Fitting a helical minibinder to the leucine-responsive regulatory protein

How do you bind a surface that mixes oily side chains with acids, bases and exposed backbone? Covering nonpolar groups is generally favorable, but stripping water from a polar group has a cost unless a new partner takes its place. That is the problem at this site on the leucine-responsive regulatory protein of Pseudomonadota.

The target sequence is MMKLDAWDKKILTLLQRNNRLSQREIADRISLSPSAVNRRIAALEDAGVIKGSVSLVDASKVGRPITIMVQVTIENERLDLLEEDKQRFVNCPQVQQVYYVTGDFDFLLVINVRDMAEYDALTRELFFASGNIKSFRTIVSMQNAKQEMTVIIE

The starting design, a 77-residue minibinder that meets it with two helices, is SEEERRLARREGQLIDIIARAKKEVAYLEKKQREVAGTGNEAKKKIIKVELGIARKYLAHNQEELKEVRKKLKRVRQ

Backbone model:
């Protein structure tokens, strides 16, 4: 595991807030040379600390305003059947997040859809056709009070 | 036979799935009654769709159980 120093943490904090900052802008803010900032960013990328860079899109402004969480219980946790279910969920474009979880169900899905009719149709593809789904429970978000991709860096 | 044992295991699974699906329908029916006394029209609409999905899932598995039982009769003849 790569050890992060105070400068690495400052770089990560800045980049999580605005990935369009140039190496010069970062350097000015944290009192390093632009070349030192560049080397540190490359090392963070090489180590996998920075996994990639993407734009964050507001789903409601691109026609998918409904966020749904689904609690899924599977019948058989055999590794091959588990992997089949997981891949079906992962490969579904409307499914934004898939978690294999502890607790009294097995997967938590986060889904973005246009409307409940799309979700209705989607449940048939995701849950009805599989012989390994024991049950699922739909939880519709009434308000996305906080929905962030960033992590605290201390 | 192998086929008979496979179908019998599936029958047992479907009986359990149906029991769980019935509980989910009952749960959502209770939620629907609770929201009926409120003015929250958005929540009423969502619960109606959720209940529809739960009923369809129950019906789907009941049909699957019927098919498994038909196959068991043929194999056991």
């Amino acid at each position: 595991m790569m050890k992060l120093d105070a400068w690495d943490k400052k770089i990560l904090t800045l980049l999580q807030r605005n990935n369009r900052l140039s190496q010069r802008e970062i350097a000015d803010r944290i009192s390093l040379s632009p070349s030192a900032v560049n080397r540190r960013i490359a090392a963070l990328e090489d180590a996998g600390v920075i996994k990639g860079s993407v734009s964050l899109v507001d789903a409601s402004k691109v026609g998918r305003p409904i966020t749904i969480m689904v609690q899924v219980t599977i019948e058989n946790e055999r590794l091959d059947l588990l992997e089949e279910d997981k891949q079906r969920f992962v490969n579904c474009p409307q499914v934004q997040q898939v978690y294999y979880v502890t607790g009294d169900f097995d997967f938590l899905l986060v889904i973005n859809v246009r409307d409940m009719a799309e979700y209705d149709a989607l449940t048939r593809e995701l849950f009805f056709a599989s012989g390994n789904i024991k049950s699922f429970r739909t939880i519709v978000s009434m308000q996305n009070a906080k929905q962030e991709m960033t992590v605290i860096i201390e | 036979s192998e086929e008979e044992r496979r179908l019998a295991r599936r029958e047992g699974q479907l009986i359990d799935i149906i029991a769980r699906a019935k509980k989910e329908v009952a749960y959502l029916e209770k939620k629907q009654r609770e929201v009926a006394g409120t003015g929250n029209e958005a929540k009423k609409k969502i619960i109606k769709v959720e209940l529809g999905i739960a009923r369809k899932y129950l019906a789907h598995n009941q049909e699957e159980l019927k098919e498994v039982r038909k196959k068991l009769k043929r194999v056991r003849q």

Every structure here is predicted, and every change in binding comes from a computational model's assessment, with nothing measured. Each round mutates the parent, meaning the best design so far.

Is a variant with Gln13 to Ile and Lys56 to Trp a stronger or weaker binder than the parent? Far weaker, the model predicts. In the parent, Gln13 on the first helix rests against target Glu75, while Lys56 on the second forms a salt bridge with target Asp120 and lies against Phe128. The variant cannot be placed reliably on the target. Trading a charge pair for a bulky ring may be the trouble, but either mutation could be responsible, and both are dropped.

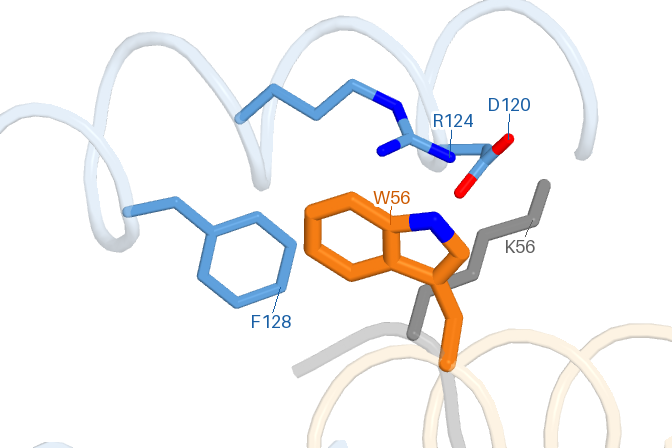
Lys56 to Trp is shown near target Asp120, Arg124 and Phe128, with the old side chain gray, the new one orange and target residues blue. The close-ups each come from a single predicted structure, whose polar contacts are dashed; the text goes by what most predictions agree on, which may be fewer bonds.

Do Arg20 to Lys and Val49 to Ala make the binder stickier? No, it is predicted to be about equally sticky. Position 20, on the first helix, still holds a positive side chain against target Lys134. On the second, Ala49 still reaches target Met116, and binder Glu50 gains contact with target Val140. The chemistry changes little, and the parent stays.

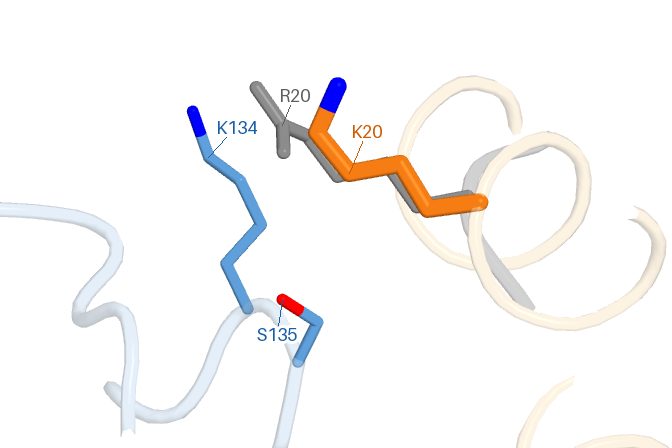
Arg20 to Lys is shown beside target Lys134 and Ser135.

Would Arg20 to Trp make binding worse or better? Neither, by prediction. The ring still lies against target Lys134 and removes a pairing of like charges, but binder Ile17 loses its contact with that lysine. These effects may cancel, or position 20 may simply matter little. Arg20 is retained.

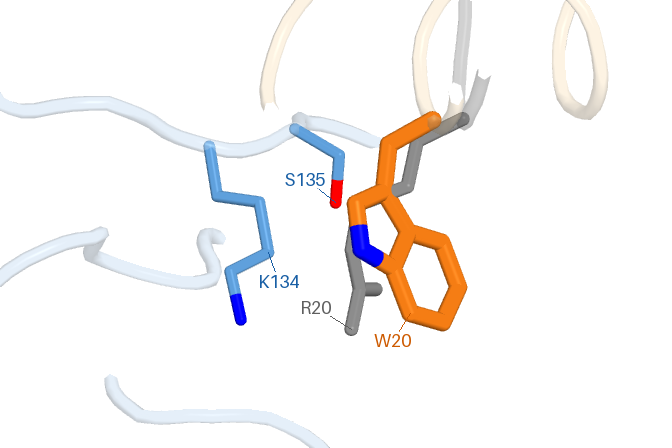
Arg20 to Trp is shown beside target Lys134 and Ser135.

What do Arg20 to Val and Ile46 to Lys do to target engagement? The prediction is far weaker engagement, with no dependable bound arrangement. The parent's Ile46, on the second helix, sits against target Val140 and Met142, nonpolar neighbors that offer a charge no partner. Since position 20 has tolerated other changes, Lys46 is the likelier cause, though it is not tested alone. The starting design remains the parent.

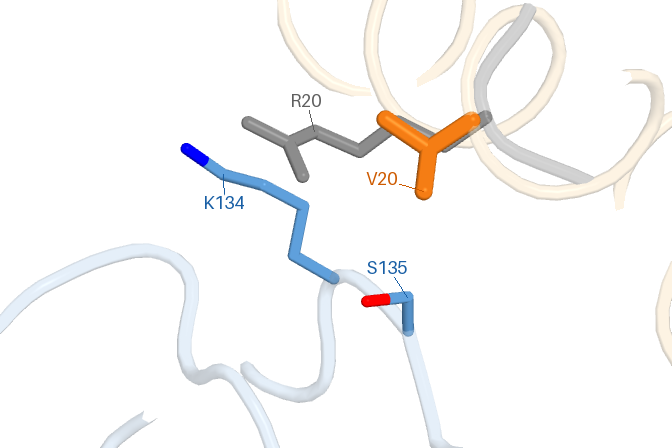
Arg20 to Val is overlaid on the parent's pose, near target Lys134 and Ser135.

Does a variant with Glu50 to Lys and Tyr57 to Phe gain or lose affinity? It gains predicted affinity. Both positions are on the second helix. Lys50 keeps the contact with target Thr138 and adds a hydrogen bond to its backbone. Phe57 gives up tyrosine's hydrogen bond to the backbone of target Ile133 but stays against Phe128 and Phe136. The new bond may help, as may a less polar ring among aromatic neighbors. Both mutations enter the parent.

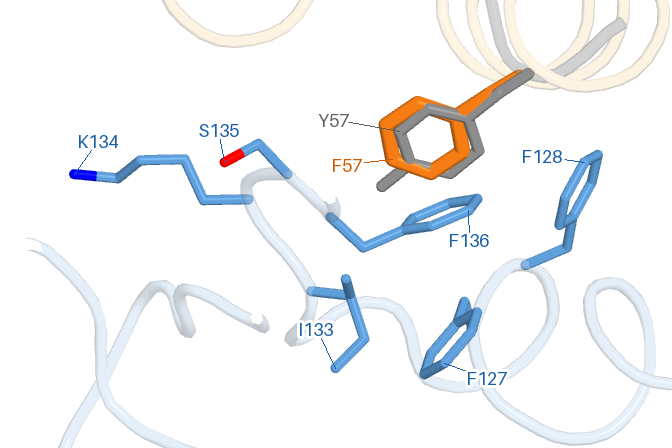
Tyr57 to Phe is shown among target Phe127, Phe128, Ile133 and Phe136.

Is binding lost with Ile17 to Tyr? No, modelled binding improves. Isoleucine at this first-helix position touches only target Lys134. Tyrosine keeps that contact and extends to target Glu75, leaning on it and forming a hydrogen bond. A ring with a polar tip seems well suited to this charged stretch, and Tyr17 is carried forward.

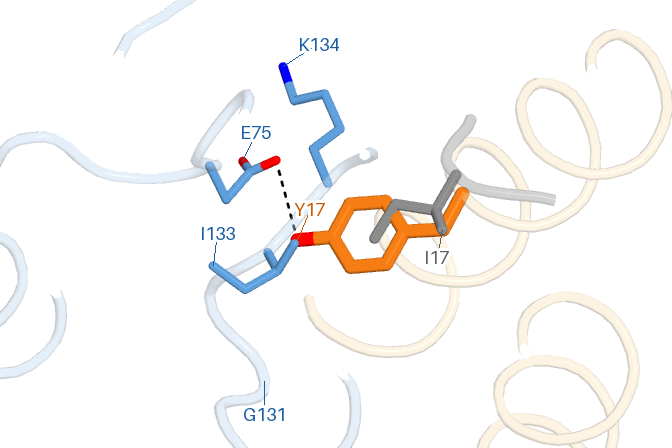
Ile17 to Tyr is shown with target Glu75, Gly131, Ile133 and Lys134.

Is the binder stronger or weaker with Lys56 to Gly and His60 to Leu? Weaker, in the model. Glycine loses the salt bridge to target Asp120 and only grazes Phe128. One turn along the second helix, Leu60 still meets target Phe128 but cannot make histidine's hydrogen bond to its backbone. Either loss could matter, as could glycine's tendency to loosen helices. Neither mutation is kept.

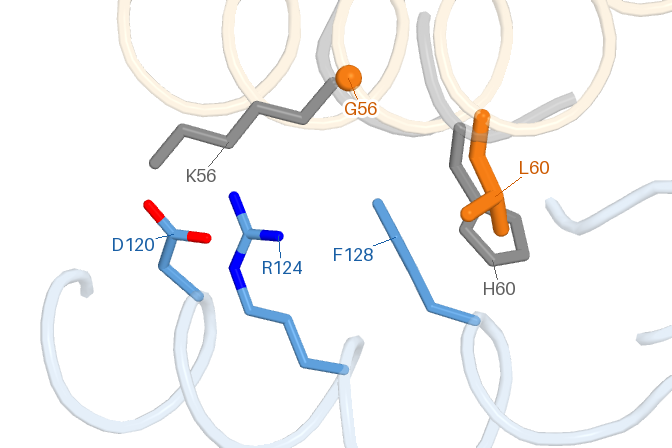
Lys56 to Gly and His60 to Leu are shown with target Asp120, Arg124 and Phe128.

Does Ile53 to Leu make the binder stickier? No, it is predicted to be far less sticky. From the middle of the second helix, Ile53 nestles against target Tyr119, Asp120, Thr123 and Phe136. Leucine loses Thr123 and Phe136, and a new hydrogen bond from binder Tyr17 to the backbone of target Gly131 does not compensate. Leucine and isoleucine are isomers, so the site appears to care about where they branch. Ile53 stays.

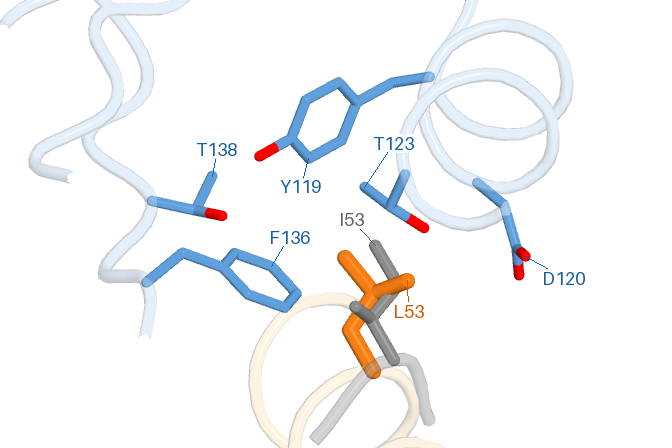
Ile53 to Leu is shown among target Tyr119, Asp120, Thr123 and Phe136.

Would Ile46 to Val with Lys56 to Arg make binding worse or better? Worse, as computed. The shorter Val46 holds on to target Val140 but no longer reaches Met142. Arg56 reproduces lysine's contacts, including the salt bridge to target Asp120 and the closeness to positively charged Arg124. That points tentatively to the lost nonpolar contact at position 46, and the parent is unchanged.

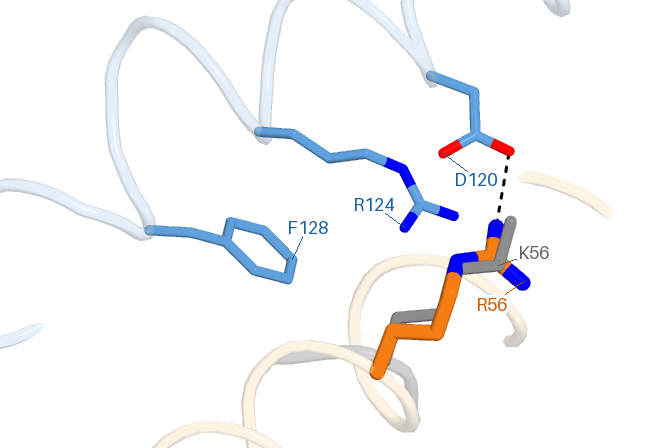
Lys56 to Arg is shown with target Asp120, Arg124 and Phe128.

What happens to engagement with Ala42 to Arg and Lys50 to Leu? It is expected to be far stronger. Ala42, on the second helix, hardly reaches target Met142, whereas arginine lies along it and hydrogen-bonds to its backbone. Leu50 gives up the backbone bond to target Thr138 but covers both Thr138 and Val140. Elsewhere, binder Glu24, Ile46 and Phe57 gain packing against target Arg137, Met116 and Ile133 respectively, while binder Tyr17 loses its packing against target Glu75 but keeps the hydrogen bond. The binder seems to seat more snugly overall, although the credit cannot be divided. This variant becomes the parent.

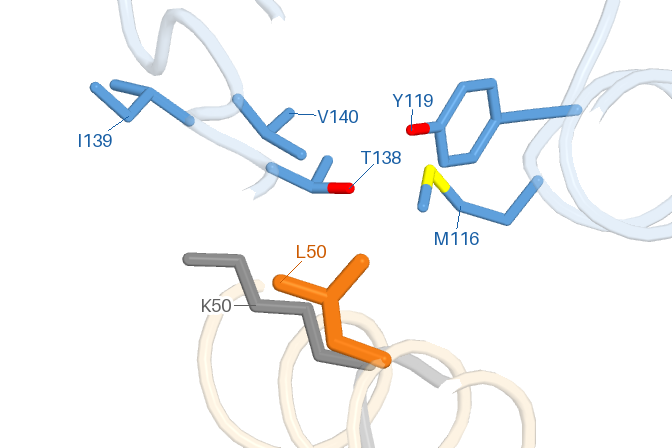
Lys50 to Leu is shown with target Met116, Tyr119, Thr138 and Val140.

Does the Arg9 to Phe variant gain or lose affinity? Neither, as predicted affinity is about unchanged. Arg9, on the first helix, only brushes target Glu77, and phenylalanine finds no lasting partner. The position appears peripheral, and the parent keeps its arginine.

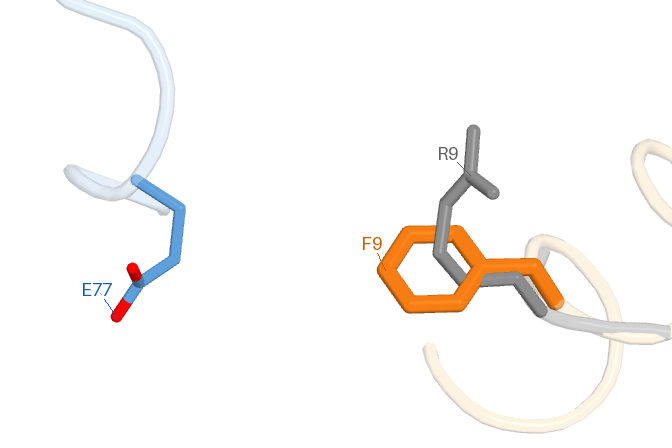
Arg9 to Phe is shown with target Glu77.

Is binding lost with Ile46 to Pro and Ile53 to Ala? Yes, predicted binding declines steeply, and no reliable complex emerges. The parent's Ile46 covers target Met116, Val140 and Met142, while its Ile53 fits beside target Tyr119, Asp120, Thr123 and Phe136. Proline may distort the helix, and alanine probably leaves a gap. Either could be enough, and both isoleucines stay.

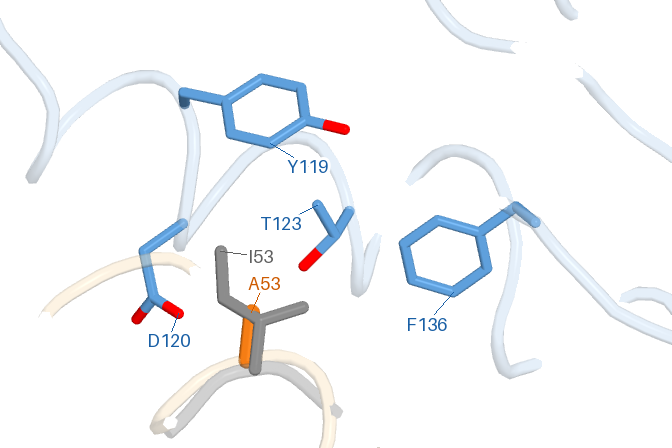
Ile53 to Ala is shown with target Tyr119, Asp120, Thr123 and Phe136.

Is a variant with Arg10 to Glu and Asp16 to Thr stronger or weaker than the parent? It is modelled as weaker. On the first helix, Arg10 donates a hydrogen bond to the backbone of target Gly131, which glutamate's side chain cannot do, while Thr16 makes fuller contact with target Lys134 than aspartate does. Binder Tyr17 switches its hydrogen bond from target Glu75 to Gly131 and leans on both, and binder Phe57 loses target Ile133. Losing the arginine plausibly drives the decline, but the pair leaves that open. Both mutations are discarded.

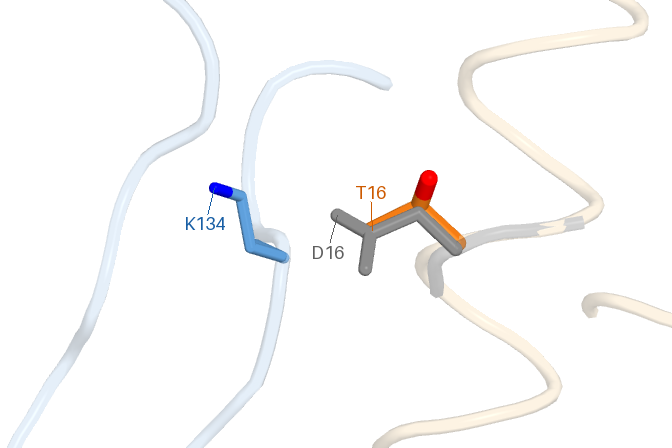
Asp16 to Thr is shown beside target Lys134.

Do Tyr17 to Arg and Arg42 to Lys make the binder stickier? No, less sticky, by prediction. Arg17 gains a salt bridge with target Glu75 and a hydrogen bond to the Gly131 backbone, but Lys42 touches target Met142 without bonding to its backbone. Binder Arg20, Glu24 and Phe57 also lose packing against target Ser135, Arg137 and Ile133 respectively. The scattered losses apparently outweigh the new charge pair, so the parent stands.

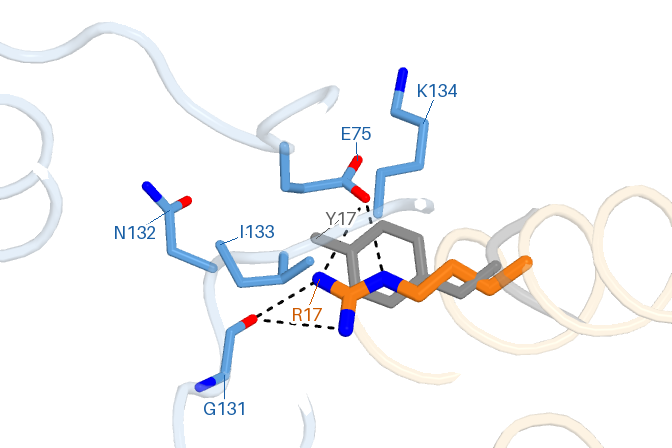
Tyr17 to Arg is shown with target Glu75, Gly131 and Lys134.

Would Phe57 to Ile make binding worse or better? Far worse, as computed. The parent's ring lies among target Phe128, Ile133 and Phe136, whereas the variant finds no convincing fit. Being nonpolar is not sufficient here, and this patch seems to need the reach and flat face of an aromatic ring. Phe57 is kept.

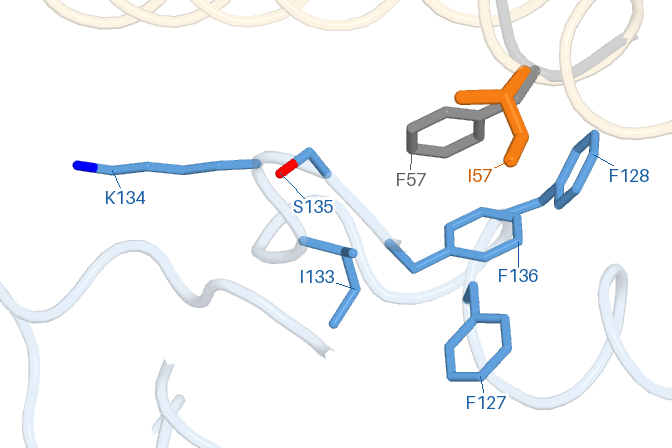
Phe57 to Ile is overlaid on the parent's pose, among target Phe127, Phe128, Ile133 and Phe136.

What do Tyr17 to Ile and Phe57 to Tyr do to engagement? The model expects it to weaken. Both restore starting residues. Ile17 keeps target Lys134 but loses the hydrogen bond to Glu75, and binder Asp16 now sits near that like charge. Tyr57 regains its bond to the backbone of target Ile133 but loses the packing there. The earlier gain from Tyr17 alone suggests that its removal contributes, leaving the effect at 57 unresolved. Neither mutation is adopted.

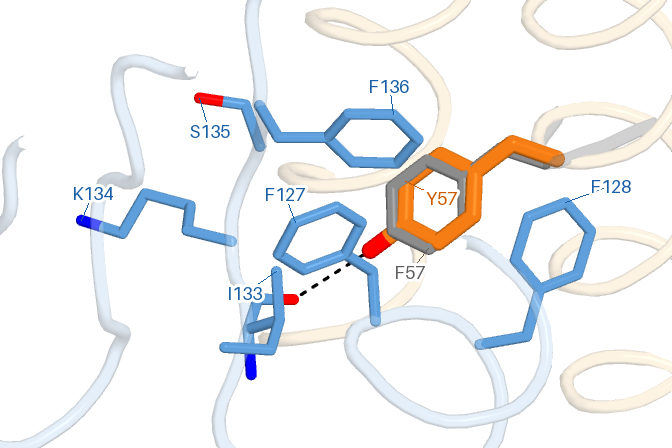
Phe57 to Tyr is shown among target Phe127, Phe128, Ile133 and Phe136.

Does the Ile53 to Met variant gain or lose affinity? It loses a great deal of predicted affinity. Like leucine, methionine keeps target Tyr119 and Asp120 but misses Thr123 and Phe136. Binder Ile46 and Phe57 also lose target Met116 and Ile133 respectively, although binder Tyr17 again gains a bond to target Gly131. Isoleucine's branch close to the backbone seems to provide a fit that neither substitute can copy, and the parent is unchanged.

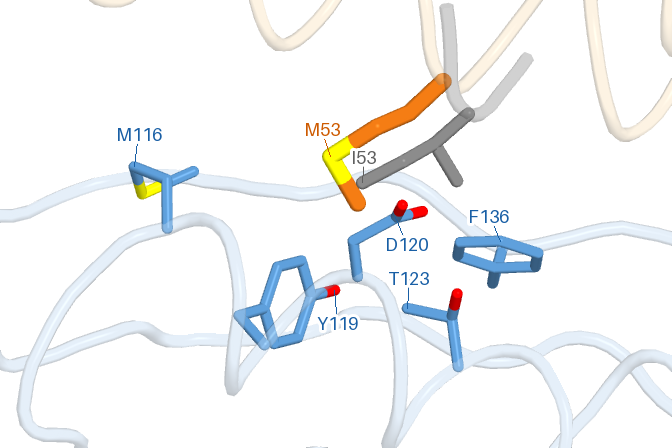
Ile53 to Met is shown with target Met116, Tyr119, Asp120, Thr123 and Phe136.

The best design overall carries Ile17 to Tyr, Ala42 to Arg, Glu50 to Leu and Tyr57 to Phe. It is predicted to bind far better than the start, through a confidently modelled interface.

Its sequence is SEEERRLARREGQLIDYIARAKKEVAYLEKKQREVAGTGNERKKKIIKVLLGIARKFLAHNQEELKEVRKKLKRVRQ

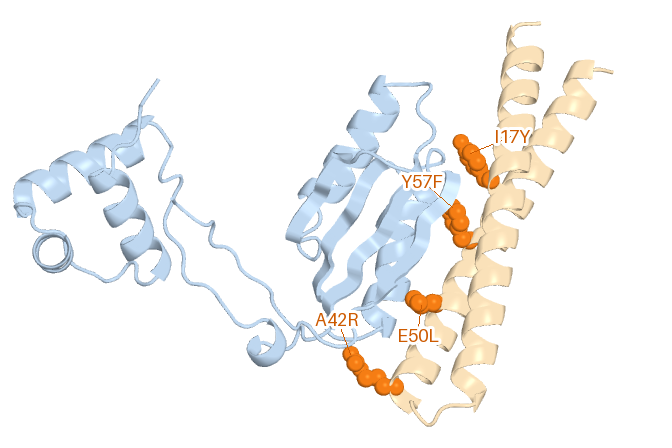
The whole final complex is shown with the target pale blue, the binder pale orange and the side chains that differ from the start as orange spheres.

So what does this target want from a binder? The predictions favor a closely fitted nonpolar stripe along the second helix. That means isoleucine at 53 reaching target Thr123 and Phe136, an aromatic ring at 57 against target Phe128 and Phe136, and isoleucine at 46 spanning target Met116, Val140 and Met142. Leucine at 50, over target Thr138 and Val140, is favored jointly with arginine at 42, which bonds to the backbone of target Met142.

Around that stripe, the predictions favor polar groups with partners. The clearest case is binder Tyr17 bonding to target Glu75. Paired mutations also suggest keeping a positive charge at 56 for target Asp120, and hydrogen-bond donors at 10 and 60 for the backbones of target Gly131 and Phe128. Binder positions 9 and 20 appear more forgiving. The changes to avoid are reshaping 53, even conservatively, removing the ring at 57 and, less certainly, putting a charge, a proline or a shorter side chain at 46.